# Substitutions in a minibinder against an enolpyruvate transferase domain

The target is an enolpyruvate transferase domain-containing protein from a Deltaproteobacteria bacterium, possibly just one domain of it: MIPRVIDEIPILAVVACFARGKTVIKDAAELRVKETDRIKAITMELRRMGAQIEEKRDGIIIEGTGELKGCQCQSYKDHRIAMALIIAGLAAEGKTKIVAPECIEISFPGFEDTLRKVVRD

The starting design is a 70-residue minibinder: MLLLRISVDDRTIRLSAPVEVIKWLVRRLLSDGDARRLDRAIREGSSERALFRADYDLEGRRVRIRIVRQ

Modelled complex:
């Protein structure tokens, strides 16, 4: 639970994008040596979705605007990145598709559909 | 804006974020009781800078959480 805070940072970045205001994450360089460079991965994919987000050596800066737009995203064979992008896609406007080399392609309903069911799966 | 510090043994992660983001994170990581304690501190401790502290021993690791207003 608490020792897993570092693993929750990708989804925290998504939440920050949907909030209003600035979020600054520091001292999280360990994220770069997980299944993938999670700082780089989440920053790149959320930026594709329209986020105002900046990669730092040991962290991430997010200026939350309250919305994201669906797009085609990569999961980098990383389950934490995939889960964060699933949540982002469920809340984003338009369709989001998440692609993994050996995994399932996932599509989400748009923002107006309000996450009616896909979350339960 | 709130500042959150989480320390596990000697390693610390710092987070500065809007109140709603910190509240979401606390509800995800901590008990309902701790989340309600934070909610109360936010509502009632307007002048007090130190809003929340928790100390845990989890599987032999010392965990400290400190939340203050910015």
């Amino acid at each position: 639970m608490i020792p897993r805070v570092i693993d929750e940072i990708p989804i925290l970045a998504v939440v920050a994008c949907f909030a209003r205001g600035k979020t600054v994450i520091k001292d999280a360089a360990e994220l770069r040596v997980k299944e993938t460079d999670r700082i780089k991965a989440i920053t790149m994919e959320l930026r594709r979705m329209g986020a105002q987000i900046e990669e730092k050596r040991d962290g991430i800066i997010i200026e939350g605007t309250g919305e994201l737009k669906g797009c085609q995203c990569q999961s980098y064979k990383d389950h934490r990145i995939a889960m964060a992008l699933i949540i982002a896609g469920l809340a984003a406007e338009g369709k989001t598709k998440i692609v993994a080399p050996e995994c399932i392609e996932i599509s989400f309903p748009g923002f107006e559909d309000t996450l009616r069911k896909v979350v339960r799966d | 804006m709130l500042l959150l510090r989480i320390s596990v043994d000697d390693r610390t992660i710092r987070l500065s974020a809007p109140v709603e983001v910190i509240k979401w994170l606390v509800r995800r990581l901590l008990s309902d009781g701790d989340a309600r304690r934070l909610d109360r501190a936010i509502r009632e401790g307007s002048s007090e800078r130190a809003l929340f502290r928790a100390d845990y021993d989890l599987e032999g690791r010392r965990v400290r959480i400190r939340i203050v207003r910015q």

The site combines a strand edge, a helical surface and the target's N-terminal loop. On the binder's second strand, R14 and S16 form backbone hydrogen bonds with target K26 and V24, while L15 lies against target L12 and I25. From the binder's first helix, W24 covers target I11, L12 and V15, and R28 forms a salt bridge with target E8. Binder residues L30, Y56, L58 and V63 gather around target I2.

All structures and outcomes here come from prediction rather than measurement. Each candidate is made from and compared with the parent, the best design so far. Residues belong to the binder unless marked as the target's.

## 1. S16M and V63I

With S16M and V63I, the candidate scores level with the parent, which stays. M16 keeps the backbone hydrogen bond to target V24 and adds packing against it, while I63, on the fourth strand, loses steady contact with target I2. The changes may cancel, or neither may matter much.

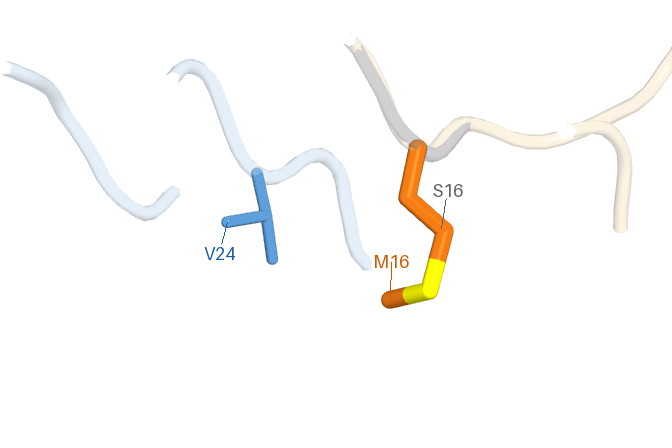
S16M beside target V24, with the old side chain in gray, the new in orange and the target in blue. These views use one predicted model apiece and draw its polar contacts as dashes; the text follows the consensus of the predictions, so the two can differ.

## 2. L15I

L15I scores far above the parent and replaces it. Both isomers touch target L12 and I25, and R28 loses its packing against target E8, so the contacts do not explain the gain. Isoleucine branches at its β-carbon, a shape that favors strands, and it may steady the segment that pairs with the target.

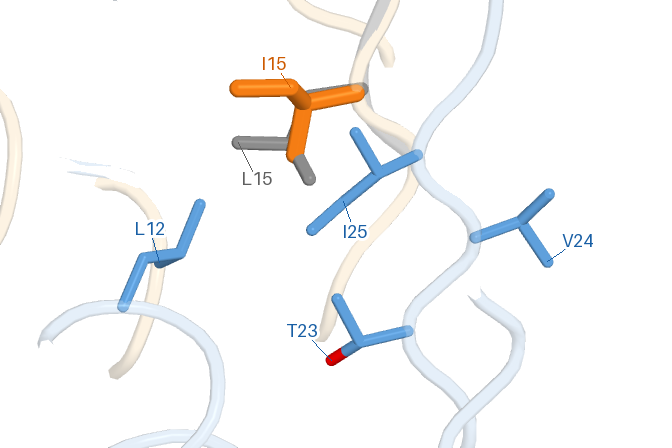
L15I with target L12, T23, V24 and I25.

## 3. R28K and L29V

Together, R28K and L29V score below the parent and are dropped. Both lie in the first helix. K28 preserves the salt bridge to target E8 and adds packing, V29 still meets target V5, and V21 and L25 now reach target L12. Added contact evidently need not help. Valine's low helix propensity is one possible cost.

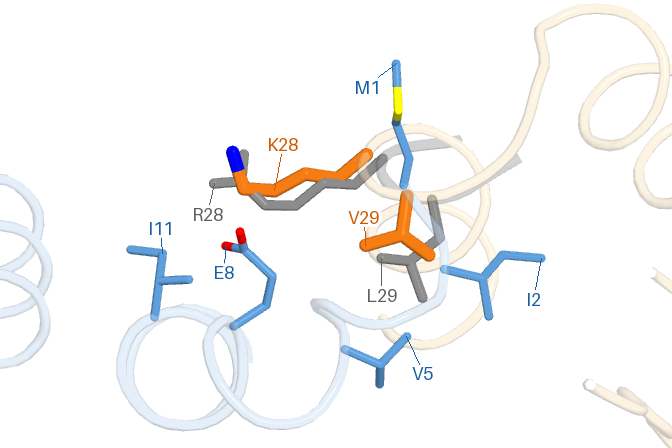
R28K and L29V with target M1, I2, V5, E8 and I11.

## 4. I15A

The I15A candidate scores far below the parent, so isoleucine stays. Alanine still touches target I25 but no longer reaches target L12. A lone methyl group probably leaves a gap in the hydrophobic packing between the target's strand and helix.

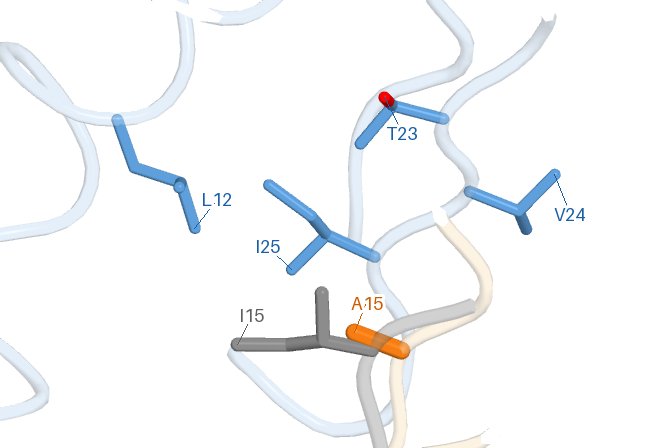
I15A with target L12, T23, V24 and I25.

## 5. S7T and S16I

Combining S7T and S16I gives a candidate that scores above the parent, and both are carried forward. Position 7, on the first strand, has no stable target contact before or after, and I16 retains the backbone bond to target V24. Elsewhere, binder M1 gains contact with target K22, and I13 loses target I9. Both new residues are β-branched and may stiffen the sheet, but their contributions cannot be separated.

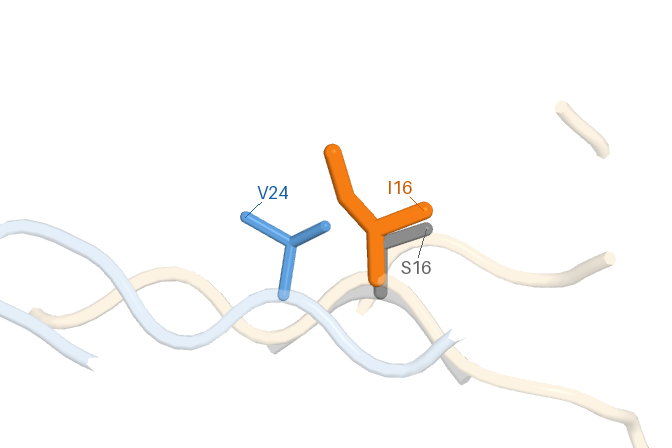
S16I beside target V24.

## 6. V19A and D32P

V19A with D32P scores below the parent and is set aside. Neither position engages the target consistently in either design, and R28 gains packing against target E8. The cause may lie within the binder, where proline could disturb the second helix or alanine could loosen packing around the first.

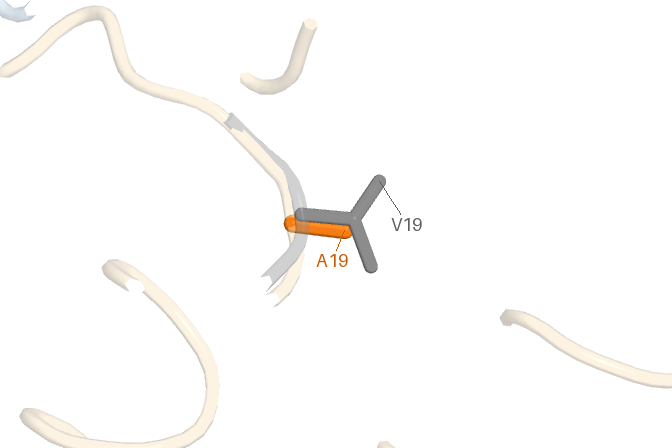
V19A, with no target residue near enough to draw.

## 7. I13D

I13D scores far below the parent and is discarded. On the second strand, I13 only grazes target V5, K26 and D27. Aspartate settles against target V5, and R28 gains packing with target E8. The likely penalty is a carboxylate that sheds water beside a nonpolar side chain, with acidic target D27 also nearby.

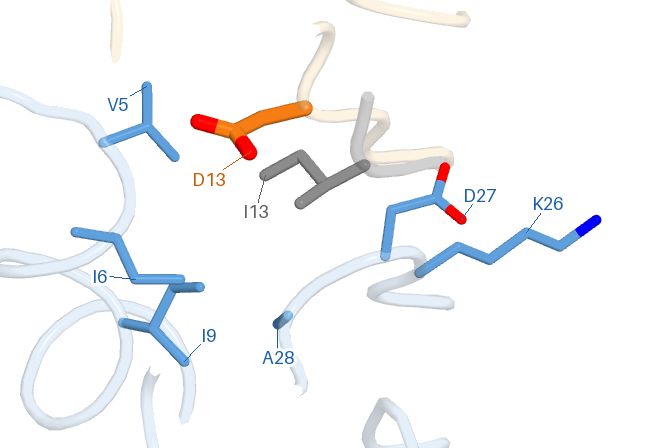
I13D with target V5, I6, I9, K26, D27 and A28.

## 8. T12P and E48R

The pair T12P and E48R scores about the same as the parent and is not kept. Proline, like threonine, only brushes target D27 from the second strand, and loop position 48 finds no lasting partner on the target with either charge. R28 again picks up packing against target E8, without evident benefit.

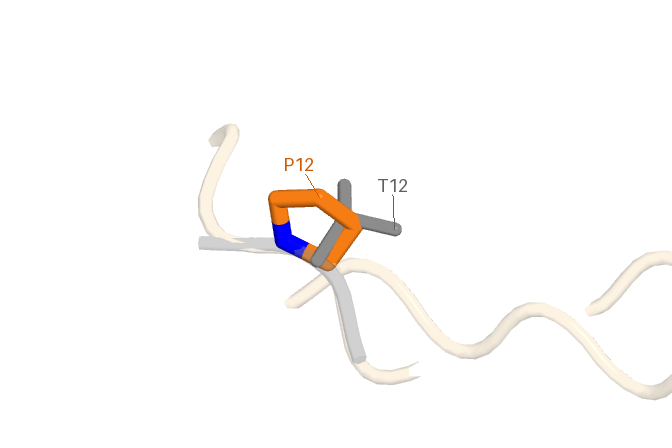
T12P, with no target residue near enough to draw.

## 9. R14N and I15K

With R14N and I15K, the candidate scores far below the parent and is dropped. It cannot be placed reliably on the target, so its contacts are unknown. In the parent, R14 forms a salt bridge with target D27, and I15 rests on target L12. Asparagine removes the complementary charge, and lysine brings charge to a hydrophobic spot; either could be responsible.

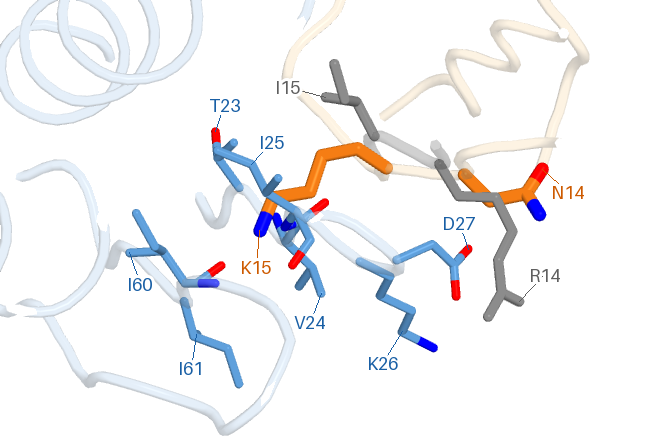
R14N and I15K laid onto the parent's pose, with target residues including I25, K26 and D27.

## 10. V21S and R61Y

V21S and R61Y together score far below the parent, and neither is retained. Again the prediction yields no trustworthy arrangement. The parent's V21, in the first helix, lightly touches target L12, A16, A19 and T23, while R61, on the fourth strand, sits near the like charge of target R4. Any relief of that repulsion may be outweighed by a polar serine in largely nonpolar surroundings or by a poorly fitting tyrosine.

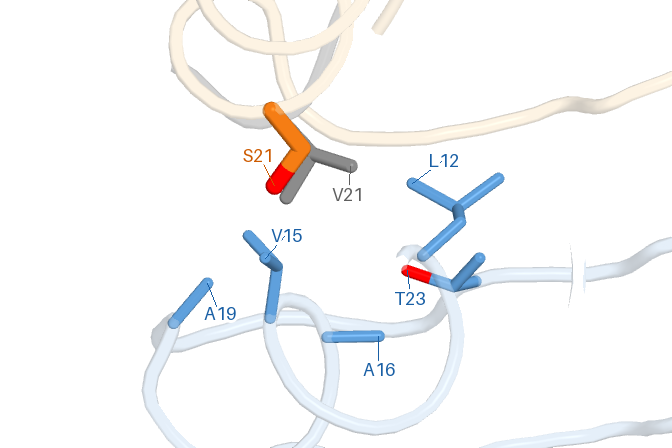
V21S with target L12, V15, A16, A19 and T23.

## 11. T12P and L58D

Paired with L58D, T12P scores above the parent, and this candidate takes its place. Position 12 still just skims target D27. On the third strand, D58 keeps leucine's contact with target I2, adds target M1 and accepts a hydrogen bond from the backbone of target I2. R14 also gains a backbone hydrogen bond to target D27, and V63 meets target I2.

Because T12P brings no gain in candidate 8, L58D is the likelier contributor, though it is not tested alone. A carboxylate suits a loop whose backbone NH groups lack partners.

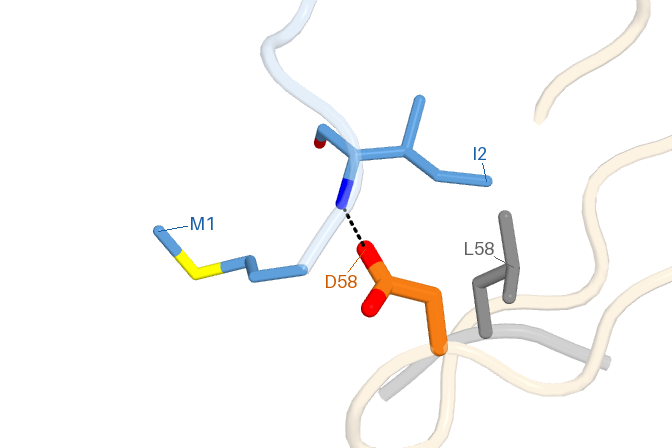
L58D with target M1 and I2.

## 12. I15L and R28H

The combination of I15L and R28H scores below the parent and is not adopted. Leucine still touches target L12 and I25, while histidine exchanges the salt bridge to target E8 for a hydrogen bond and packing. R14 loses its backbone bond to target D27, and D58 loses both its bond to target I2 and its contact with target M1. Candidate 2 suggests that leucine carries a cost, but histidine may add to it.

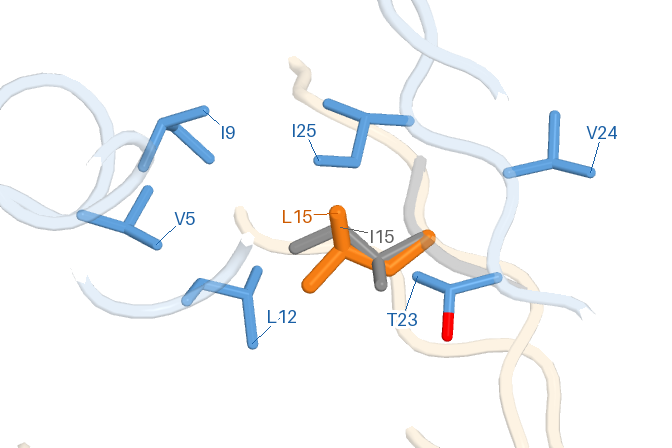
I15L with target V5, I9, L12, T23, V24 and I25.

## 13. I13G and I15T

I13G with I15T scores far below the parent, which remains. The two isoleucines had covered target V5, I6, L12 and I25; without them, no dependable complex emerges. Glycine removes a side chain and makes the strand more flexible, while threonine keeps the β-branch but adds a hydroxyl. Either could undermine the strand's hydrophobic face.

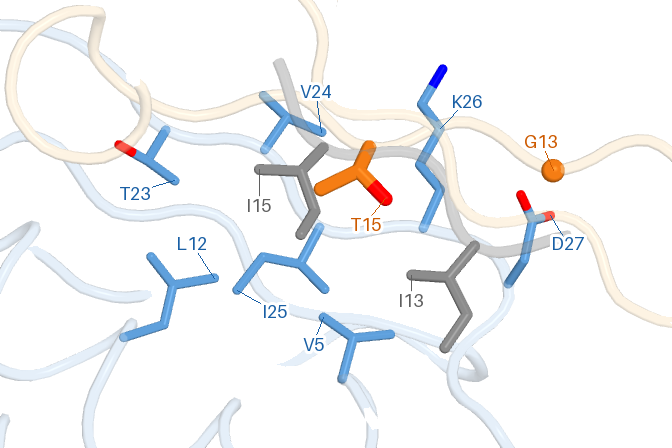
I13G and I15T laid onto the parent's pose, with target V5, L12 and T23 through D27.

## 14. E59W

E59W scores on a par with the parent and is not carried forward. Glutamate in this binder loop scarcely reaches target M1, whereas tryptophan lies against it. A chain terminus is often mobile and exposed, so covering its side chain may be worth little.

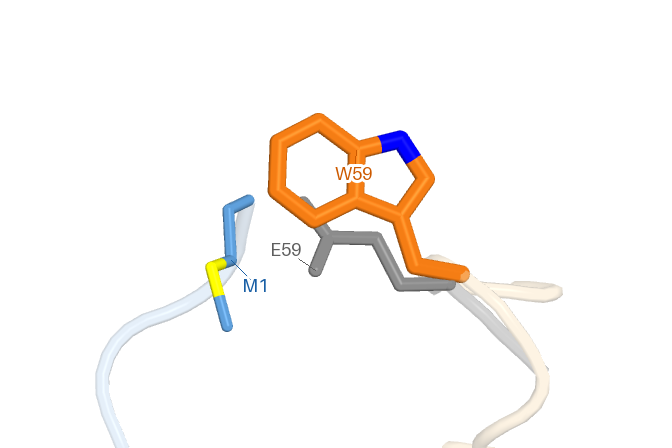
E59W beside target M1.

## 15. I15V

The I15V candidate scores level with the parent, so I15 is retained. Valine holds the contact with target L12 but gives up target I25, and R14 loses its backbone bond to target D27. Set beside leucine and alanine, this result suggests that a nonpolar, β-branched side chain matters more here than exact size.

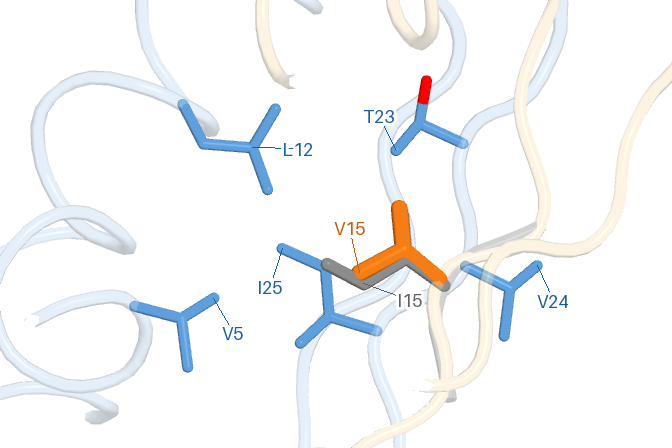
I15V with target V5, L12, T23, V24 and I25.

## 16. Y56L and E59R

With Y56L and E59R, the candidate scores much like the parent, which stays. Leucine takes over tyrosine's contact with target I2 from the third strand, R59 rests against target M1, and I13 reaches target I9. Meanwhile, D58 loses its packing with target M1, and V63 with target I2. The contacts appear to redistribute without net gain.

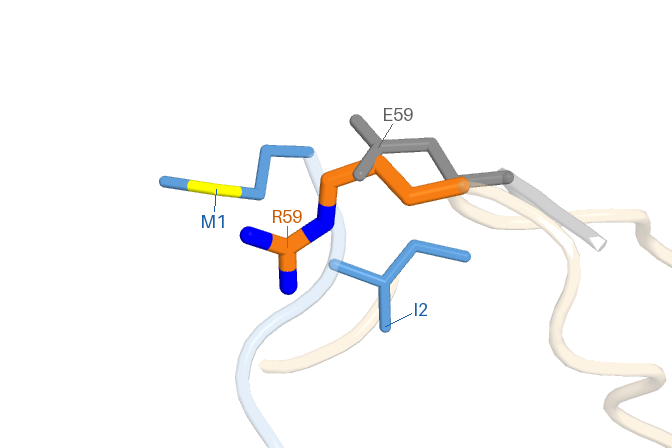
E59R with target M1 and I2.

## 17. R27A and E59K

R27A plus E59K scores about even with the parent, and neither is kept. Position 27, in the first helix, has no persistent target contact as arginine or alanine. K59 makes closer contact with target M1 than glutamate does, but as with tryptophan and arginine, no advantage follows.

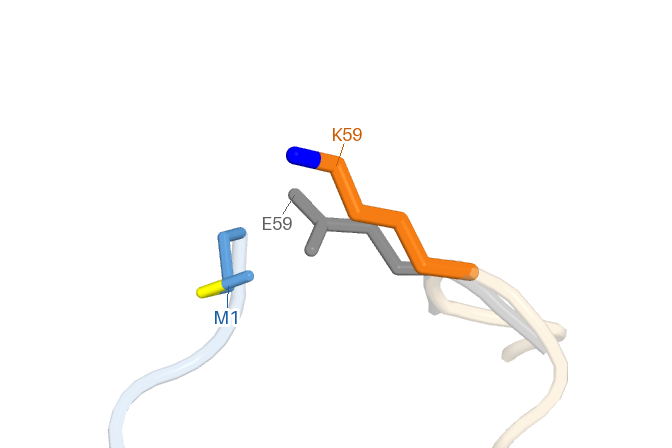
E59K beside target M1.

## 18. V63Y

V63Y scores neither clearly above nor below the parent, so valine remains. Both side chains touch target I2. The position seems to have room for an aromatic ring, but the extra bulk finds no new partner.

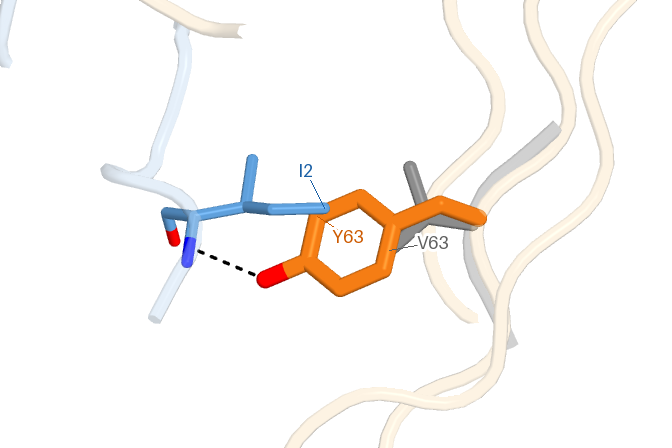
V63Y beside target I2.

## 19. R27A and Y56R

Combined, R27A and Y56R score about the same as the parent and are not adopted. Position 27 stays out of the interface, R56 gives up tyrosine's contact with target I2, and L29 loses target P3. These contacts appear dispensable, perhaps because other binder residues still surround target I2.

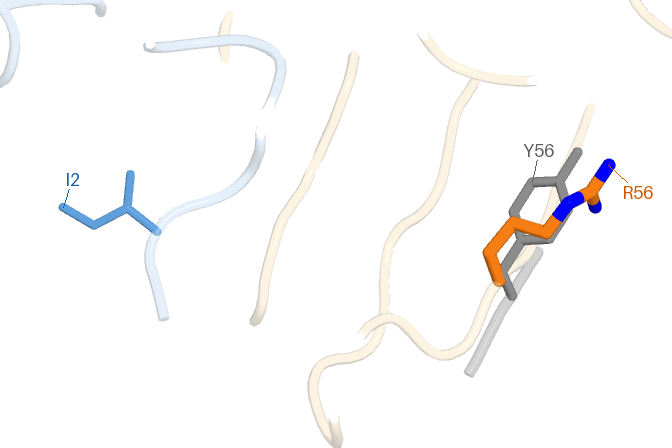
Y56R with target I2.

## The final design and what the target wants

The best design is candidate 11, which carries S7T, T12P, L15I, S16I and L58D. It scores far above the starting design, and its interface is predicted with confidence.

Final sequence: MLLLRITVDDRPIRIIAPVEVIKWLVRRLLSDGDARRLDRAIREGSSERALFRADYDDEGRRVRIRIVRQ

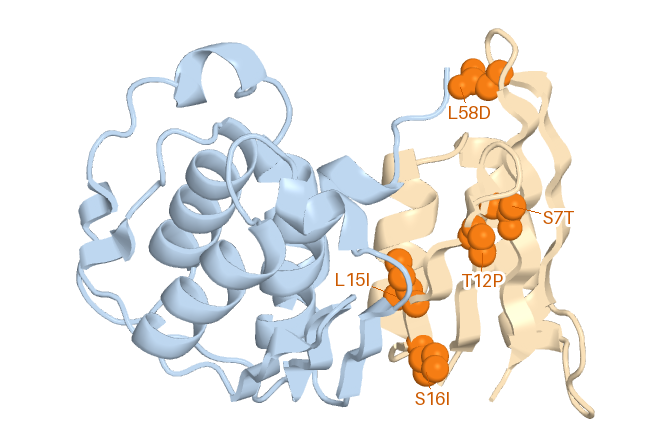
The final complex, with the target in pale blue, the binder in pale orange and side chains that differ from the start as orange spheres.

The predictions favor a binder strand that pairs with the target's strand edge, through backbone bonds from positions 14 and 16 to target K26 and V24. The clearest preference is at position 15, where a hydrophobic, β-branched residue, isoleucine or valine, meets target L12. Position 13 favors a nonpolar side chain against target V5 and I6. Further β-branching at positions 7 and 16 is favored as a pair.

Around this strand, the best model keeps R14 and R28 opposite target D27 and E8, and a nonpolar V21, although none is varied alone. W24 covers target I11, L12 and V15, but its importance is untested. At the target's N-terminal loop, the predictions appear to favor aspartate at position 58, bonded to the backbone of target I2, while positions 56, 59 and 63 tolerate varied side chains.

The predictions argue against alanine or leucine at position 15 and aspartate at position 13. With less certainty, because the substitutions come in pairs, they also disfavor polar residues at positions 15 and 21, glycine at position 13, and poor helix formers at positions 29 and 32. Extra packing at the rim, on target M1 or E8, is by itself no sign of stronger predicted binding.